The target is a MoaD/ThiS family protein from Actinomycetes.

Target sequence: MPHLIVPGSWHNVTSGKVRSELPAANLRELLDTFVRSHPEAGYRLYSPAGELLPYHLFLVDGEQVPRTTPADDVELAPGSRVEIIAPLAGG

Starting nanobody sequence, numbered sequentially along the chain: QLQLVESGGGLVQAGGSLRLSCTASGSTDAMGWFRQGPGKEREFVAYINWEVDSIYYADSVKGRFTISRDNAKNTLYLQMNSLKSEDTAVYYCAADEAGSDSVGLVWGKGTRVTVSS

Here is the predicted structure of the unmutated complex.
């Protein structure tokens, strides 16, 4: 299963869980599956309309995901490593 | 409150080297470098997460920049070699504060790097 690593600053919304192994074939599925278990993280990731917010950096298997690539199109292999870097605030 | 203090910026000739430092006032799980060039958006440069032993670089700096840290000094480094005029920017240190904070990265004030031709 793919590994998801969330920012340490998310401690309050993940009950201190930094790493998860979650079934997913692509980045969008991985994030959706994570949010089902941690709904409060959904407010950090998605707009009210369900669109992925452009503020986080996603790193997949050591490579940055371009912001122009839809999360549905980012395929994951068994054992893929996905890291979320906390938002780049507008300052 | 976690504070980050950058140093090491300056004026350097193209092809030259600089080492940036960032000292954190408290416990962190991960830190990184970002930069903002004139008239550009802030962009990712390099990131290290010692909780999970990961290191990442932007494509534009791979092979030229090296991120590292000294745990005893609570200090993050960015070794910048083979500098180009495109590397001219304010470089910001950023950190994930360990434990409890519910909001994005903590940021330093930045250190300016100017690469002249």
């Amino acid at each position: 299963m793919p590994h998801l690593i969330v920012p340490g600053s998310w401690h309050n919304v993940t009950s201190g869980k930094v790493r998860s192994e979650l079934p997913a074939a692509n980045l969008r599925e991985l994030l959706d599956t994570f949010v089902r278990s941690h709904p409060e993280a959904g407010y950090r990731l998605y707009s009210p309309a369900g669109e992925l917010l452009p503020y986080h950096l996603f790193l997949v298997d050591g490579e940055q995901v371009p912001r122009t690539t839809p999360a549905d199109d980012v395929e994951l292999a068994p054992g893929s490593r996905v890291e979320i870097i906390a938002p780049l605030a507008g300052g | 409150q976690l504070q980050l203090v950058e140093s090491g910026g300056g004026l350097v000739q193209a092809g030259g080297s600089l080492r940036l430092s960032c000292t954190a006032s408290g416990s962190t799980d991960a830190m990184g470098w970002f930069r903002q060039g004139p008239g550009k958006e802030r962009e990712f440069v390099a990131y290290i997460n010692w909780e999970v032993d990961s290191i990442y670089y932007a494509d534009s700096v791979k092979g030229r920049f090296t991120i590292s840290r000294d745990n005893a000094k609570n200090t993050l480094y960015l070794q910048m070699n083979s500098l180009k005029s495109e590397d001219t920017a304010v470089y910001y240190c950023a950190a994930d504060e360990a434990g409890s904070d519910s909001v994005g990265l903590v940021w330093g004030k930045g250190t300016r790097v100017t690469v002249s031709s």

All structures and binding changes described here are computed predictions, not measurements.

## Design 1

Y47R+L105I replaces the binder's Tyr47, which rests on target Ile85, and Leu105, which lies against target Ile85 and Ala86. The pair is predicted to diminish binding sharply relative to the start. No reliable pose emerges, though charged arginine plausibly suits Ile85 less than an aromatic ring does.

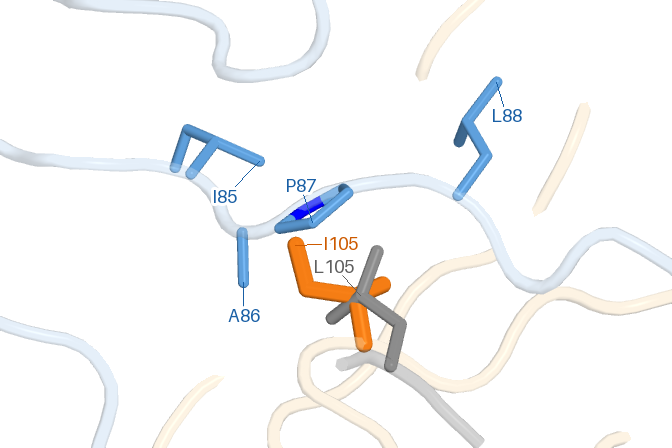
L105I beside target Ile85 to Leu88, with the old side chain gray, the new one orange and target residues blue. In every panel, a dashed line is a polar contact in that particular model; the text follows the consensus of the predictions, so the two can differ.

## Design 2

E97P+S100Y changes two peripheral residues: Glu97 grazes target Gly8 and Ser9, and Ser100 grazes target His11. These mutations are predicted to boost binding, making this the running best. Pro97 sits against target Ser9 and Tyr100 forms a backbone hydrogen bond with His11, while binder Val103 gains contact with target Arg44 and Ala89. Either mutation may help seat the loop.

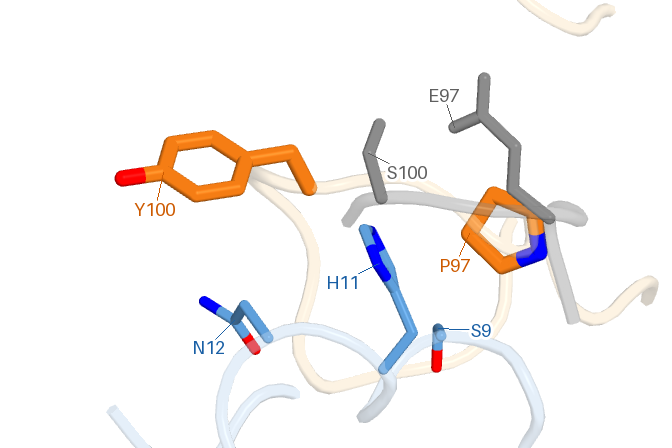
E97P+S100Y near target Ser9, His11 and Asn12.

## Design 3

Y47L+L105K alters Tyr47, on target Ile85, and Leu105, which now rests on target Pro87 and hydrogen-bonds to the adjoining backbone. This is predicted to diminish binding greatly. The complex cannot be modelled confidently; losing the ring or placing a charge on a nonpolar surface could be responsible.

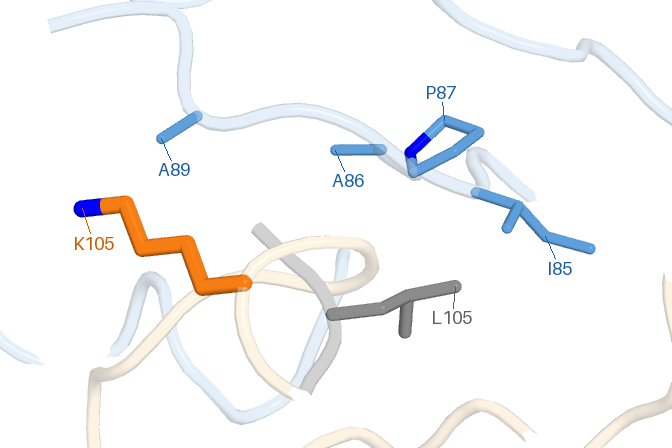
L105K, overlaid on the earlier pose, near target Ile85, Ala86 and Pro87.

## Design 4

Y56R+L105V shortens Leu105, on target Pro87, and replaces Tyr56, which covers target Leu59 and Gly62 and hydrogen-bonds to Glu83. Binding is predicted to diminish sharply, and the pose is uncertain. Arginine complements the charge of Glu83 but probably cannot reproduce the ring's packing.

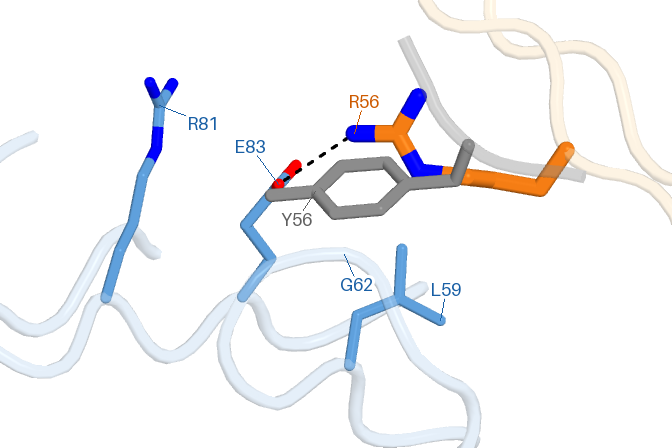
Y56R with target Leu59, Gly62, Arg81 and Glu83.

## Design 5

Y47N+S102G removes the ring on target Ile85 and trims Ser102, which only brushes target Ser9 and Arg44. Together they are predicted to diminish binding severely, leaving no dependable pose. Every design lacking Tyr47 fares similarly, which suggests that the ring matters, although it is never changed alone.

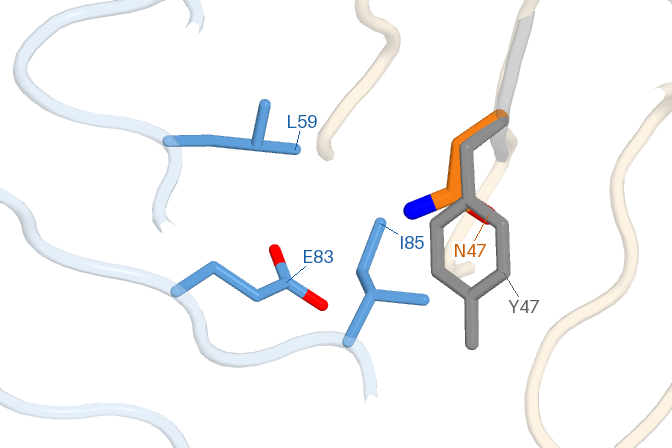
Y47N, overlaid on the earlier pose, near target Leu59, Glu83 and Ile85.

## Design 6

In N49K+L105V, the original asparagine hydrogen-bonds to target Glu83 and the leucine meets target Pro87. The combination is predicted to diminish binding greatly. The new contacts cannot be trusted, but lysine may be too long for its site, or valine too short.

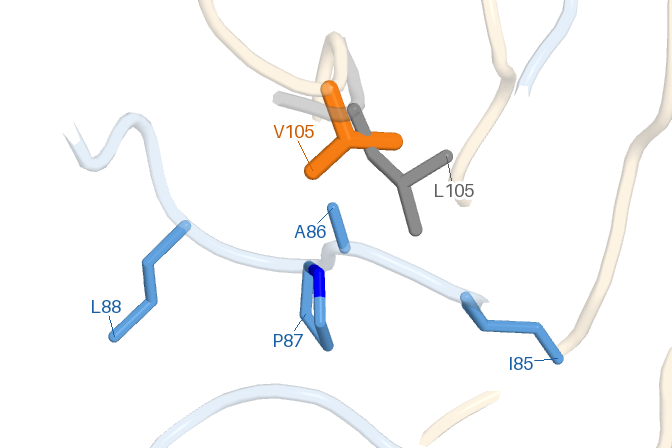
L105V, overlaid on the earlier pose, beside target Ile85 to Leu88.

## Design 7

P97Y+V103A replaces Pro97, against target Ser9, and Val103, against target Arg44, Ala89 and Gly90. The design is predicted to boost binding and becomes the running best. Tyr97 hardly reaches Ser9, whereas Ala103 stays on Arg44 and adds a backbone hydrogen bond with target Trp10. Binder Asp101 and Ser102 gain contacts with target Asn12 and Ser9, respectively, although Tyr100 loses its bond to His11. The smaller alanine may let the loop settle closer.

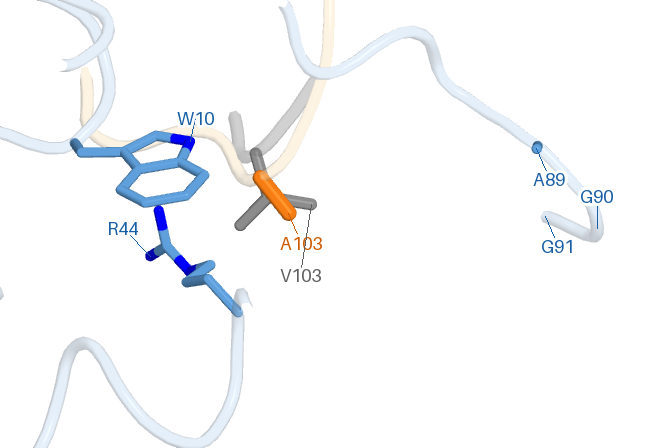
V103A among target Trp10, Arg44, Ala89 and Gly90.

## Design 8

V52S+Y56V shrinks Val52, on target Ile5 and Arg19, and Tyr56, on target Leu59, Gly62 and Glu83. The smaller pair is predicted to diminish binding markedly. Ser52 keeps Ile5 and makes a backbone hydrogen bond with target Arg81 but leaves Arg19, while Val56 loses Glu83. Reduced packing and the missing tyrosine hydroxyl are likely costs.

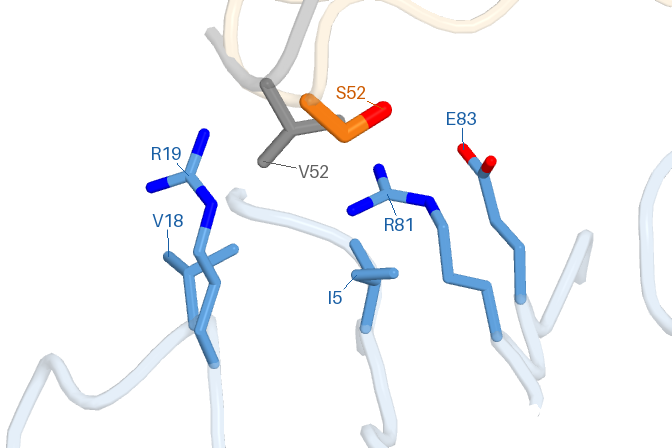
V52S near target Ile5, Arg19 and Arg81.

## Design 9

D101Y+A103V changes Asp101, which forms a salt bridge with target Arg44 and hydrogen bonds with His11 and Asn12, and Ala103, which contacts target Trp10 and Arg44. Binding is predicted to diminish steeply. Tyr101 finds no stable partner, Val103 only skims target Pro87, and binder Ser102 releases target Ser9. The added bulk and lost charge seem to unseat the loop.

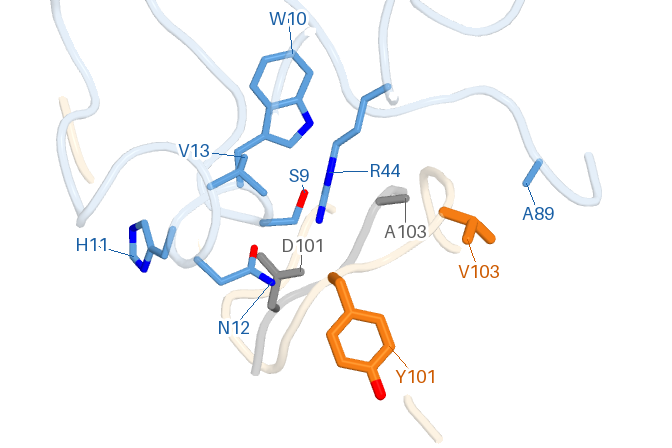
D101Y+A103V with target Ser9 to Val13, Arg44 and Ala89.

## Design 10

A98T+A103D enlarges Ala98, on target Gly8, and Ala103, by target Trp10 and Arg44. These mutations are predicted to diminish binding. Thr98 retains Gly8 and Asp103 hydrogen-bonds to target Trp10 and His56, yet binder Phe34 trades target Leu57 and Pro87 for Leu88, and Ser102 loses its backbone pairing with target Ser9. The local gains may come at the expense of the wider fit.

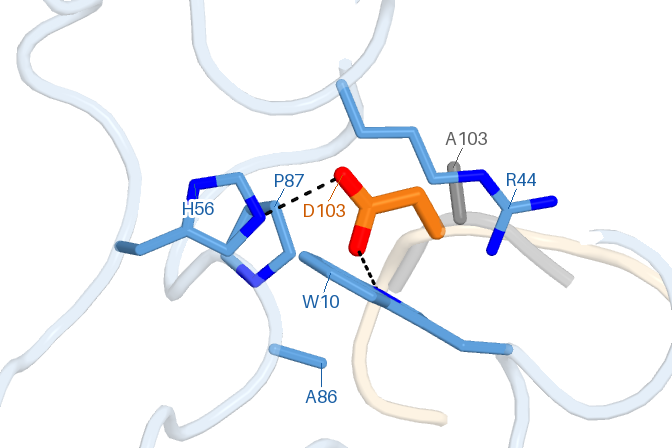
A103D among target Trp10, Arg44, His56 and Pro87.

## Design 11

Y97R+Y100S replaces two tyrosines in glancing contact with target Ser9 and, for Tyr100, His11. Binding is predicted to stay about level, so design 7 remains the running best. The new residues are equally peripheral, suggesting tolerant positions, although binder Asp101 loses its salt bridge to target Arg44.

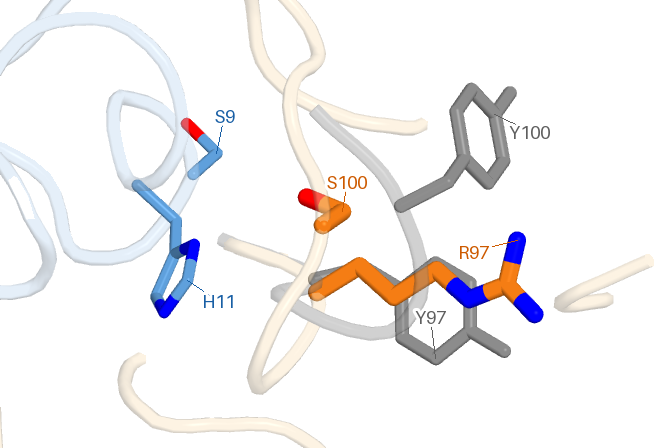
Y97R+Y100S near target Ser9 and His11.

## Design 12

V52E+S102W alters Val52, on target Ile5 and Arg19, and Ser102, which makes backbone hydrogen bonds with target Ser9 and Arg44. The pair is predicted to diminish binding drastically. No convincing pose results; a charge beside Ile5 or a bulky ring in the close-fitting loop could each be disruptive.

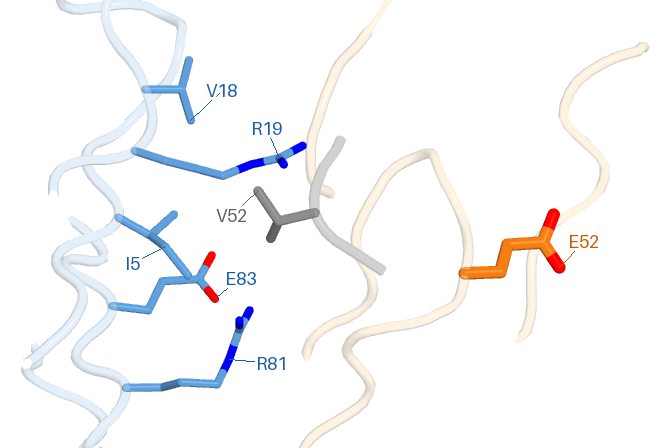
V52E, overlaid on the earlier pose, near target Ile5, Arg19 and Arg81.

## Design 13

Y100S+L105F changes Tyr100, loosely beside target Ser9 and His11, and Leu105, which rests on target Pro87 and pairs with the Ala86 backbone. This is predicted to diminish binding. Phe105 touches target Ile85 and Pro87, and its backbone bond moves to Pro87. Since design 11 tolerates Y100S, the larger ring is the likelier cause.

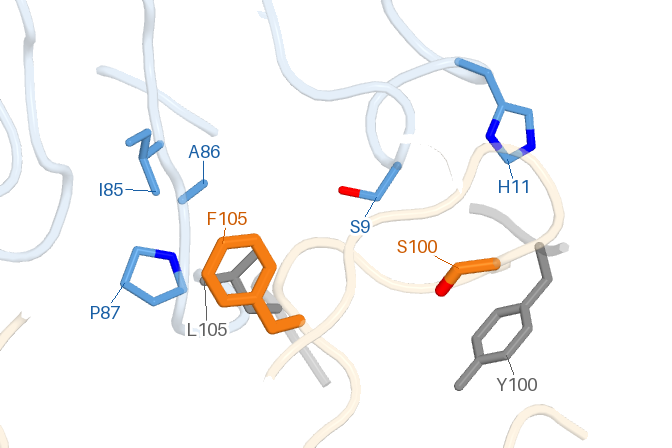
Y100S+L105F with target Ser9, His11 and Ile85 to Pro87.

## Design 14

Y100S+S102D replaces the same peripheral tyrosine along with Ser102, the backbone partner of target Ser9 and Arg44. Binding is predicted to diminish. Asp102 forms a salt bridge with Arg44 but gives up the backbone hydrogen bonds, apparently a poor exchange.

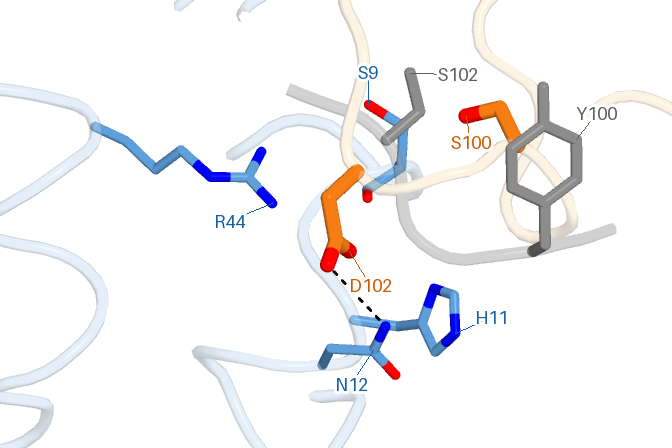
Y100S+S102D near target Ser9, His11, Asn12 and Arg44.

## Design 15

E51L+Y100Q changes Glu51, which has a backbone hydrogen bond with target Arg19, and Tyr100, at the edge of target Ser9 and His11. The mutations are predicted to boost binding, and both pass into the running best. Leu51 lies against target Val18 while Gln100 stays peripheral, so the new hydrophobic contact is the more plausible source of the gain.

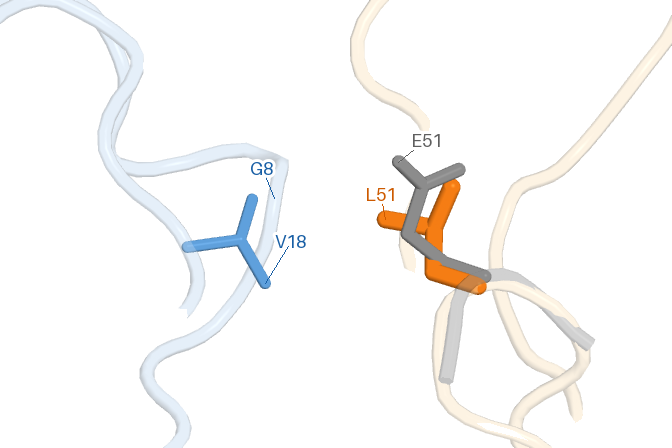
E51L with target Gly8 and Val18.

## Design 16

S54T+Q100S alters Ser54, hydrogen-bonded to target Glu83, and Gln100, which scarcely meets target Ser9 and His11. The pair is predicted to diminish binding. Thr54 keeps the bond and Ser100 stays peripheral, but binder Asp101 and Ser102 lose some of their hold on target Asn12, Arg44 and Ser9. Contacts at the mutated sites do not explain this.

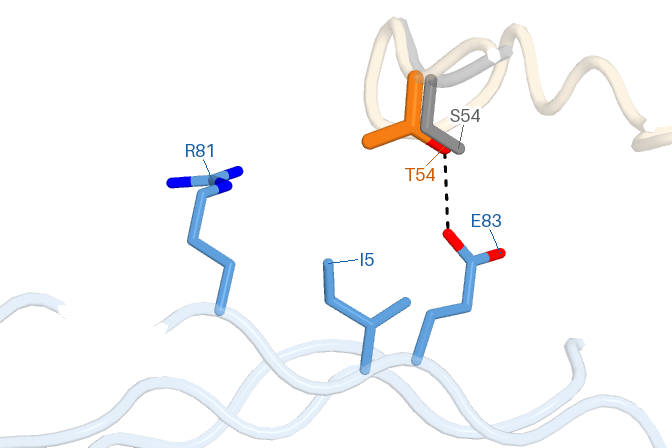
S54T beside target Ile5, Arg81 and Glu83.

## Design 17

Y97A+D101P replaces Tyr97, which grazes target Ser9, and Asp101, which engages target His11, Asn12 and Arg44. The design is predicted to leave binding essentially unchanged and is not carried forward. Pro101 nestles against His11 and Asn12, and its packing and rigidity may offset the lost polar bonds.

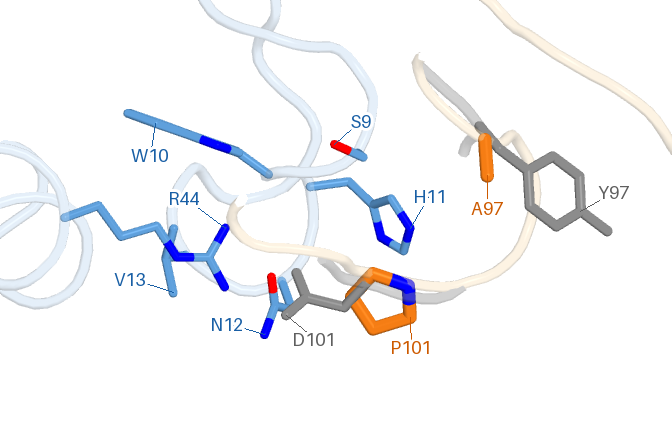
Y97A+D101P with target Ser9 to Val13 and Arg44.

## Design 18

L51T+V52M changes Leu51, on target Val18, and Val52, on target Ile5 and Arg19. Together they are predicted to diminish binding. Thr51 makes no lasting contact, while Met52 keeps the valine's partners and also reaches Val18. That extra reach apparently does not make up for the leucine.

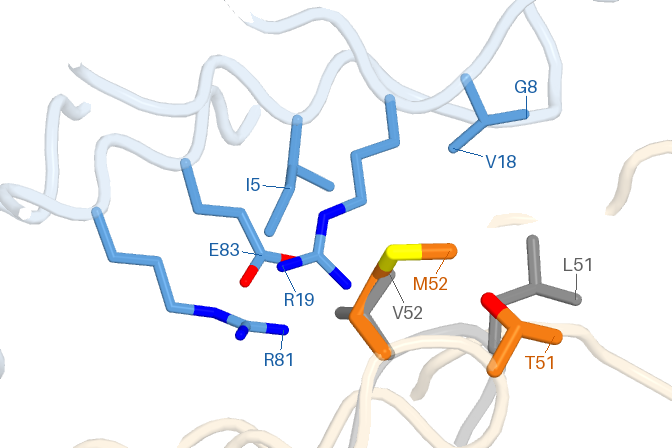
L51T+V52M near target Ile5, Val18 and Arg19.

## Design 19

S54K+D101W replaces Ser54, bonded to target Glu83, and Asp101, bonded to target His11, Asn12 and Arg44. Binding is predicted to diminish sharply. Lys54 loses Glu83 and sits near the like charge of target Arg81, and Trp101 only brushes Asn12 and Arg44. Repulsion and a poorer loop fit probably both contribute.

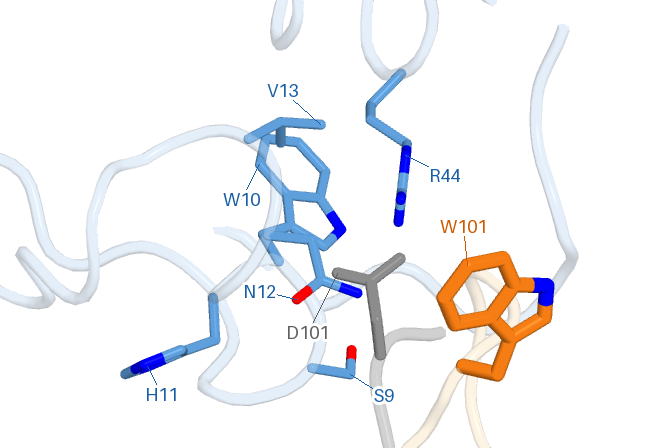
D101W with target Ser9 to Val13 and Arg44.

## What the predictions favor

Design 15 is the best overall. It differs from the start by E51L+E97Y+S100Q+V103A, which together are predicted to boost binding greatly, with moderate confidence in the modelled interface.

Final sequence: QLQLVESGGGLVQAGGSLRLSCTASGSTDAMGWFRQGPGKEREFVAYINWLVDSIYYADSVKGRFTISRDNAKNTLYLQMNSLKSEDTAVYYCAADYAGQDSAGLVWGKGTRVTVSS

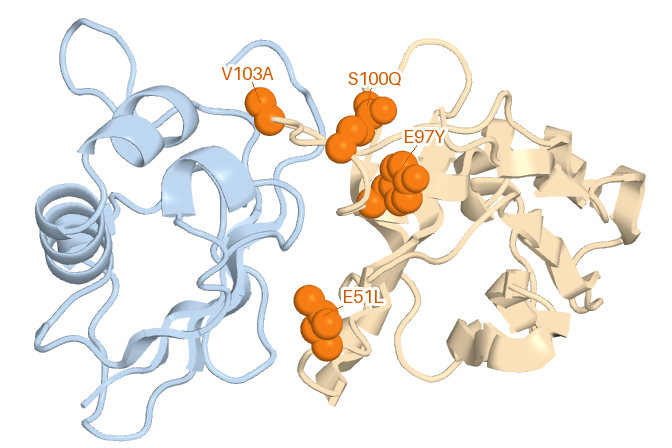
The final complex, with the target pale blue, the binder pale orange and side chains that differ from the start as orange spheres.

Along the target's strands, the predictions favor nonpolar packing: binder Phe34 and Phe44 on target Leu57, Tyr47 on Ile85, Leu51 on Val18, Val52 on Ile5 and Tyr56 on Leu59. They also favor neutral hydrogen-bond donors around target Glu83, supplied by binder Asn49, Ser54 and Tyr56.

Against the target's loops, backbone fit appears to matter most. The predictions favor small residues at binder positions 102 and 103, aspartate or proline at 101, and leucine at 105 against target Pro87. Binder positions 97 and 100 appear more permissive.

The predictions argue against large aromatics at binder positions 101, 102 and 105, new charges on the nonpolar contacts, and long, positively charged side chains near target Arg81 and Glu83. Because every design changes two residues, these preferences for single positions remain inferences.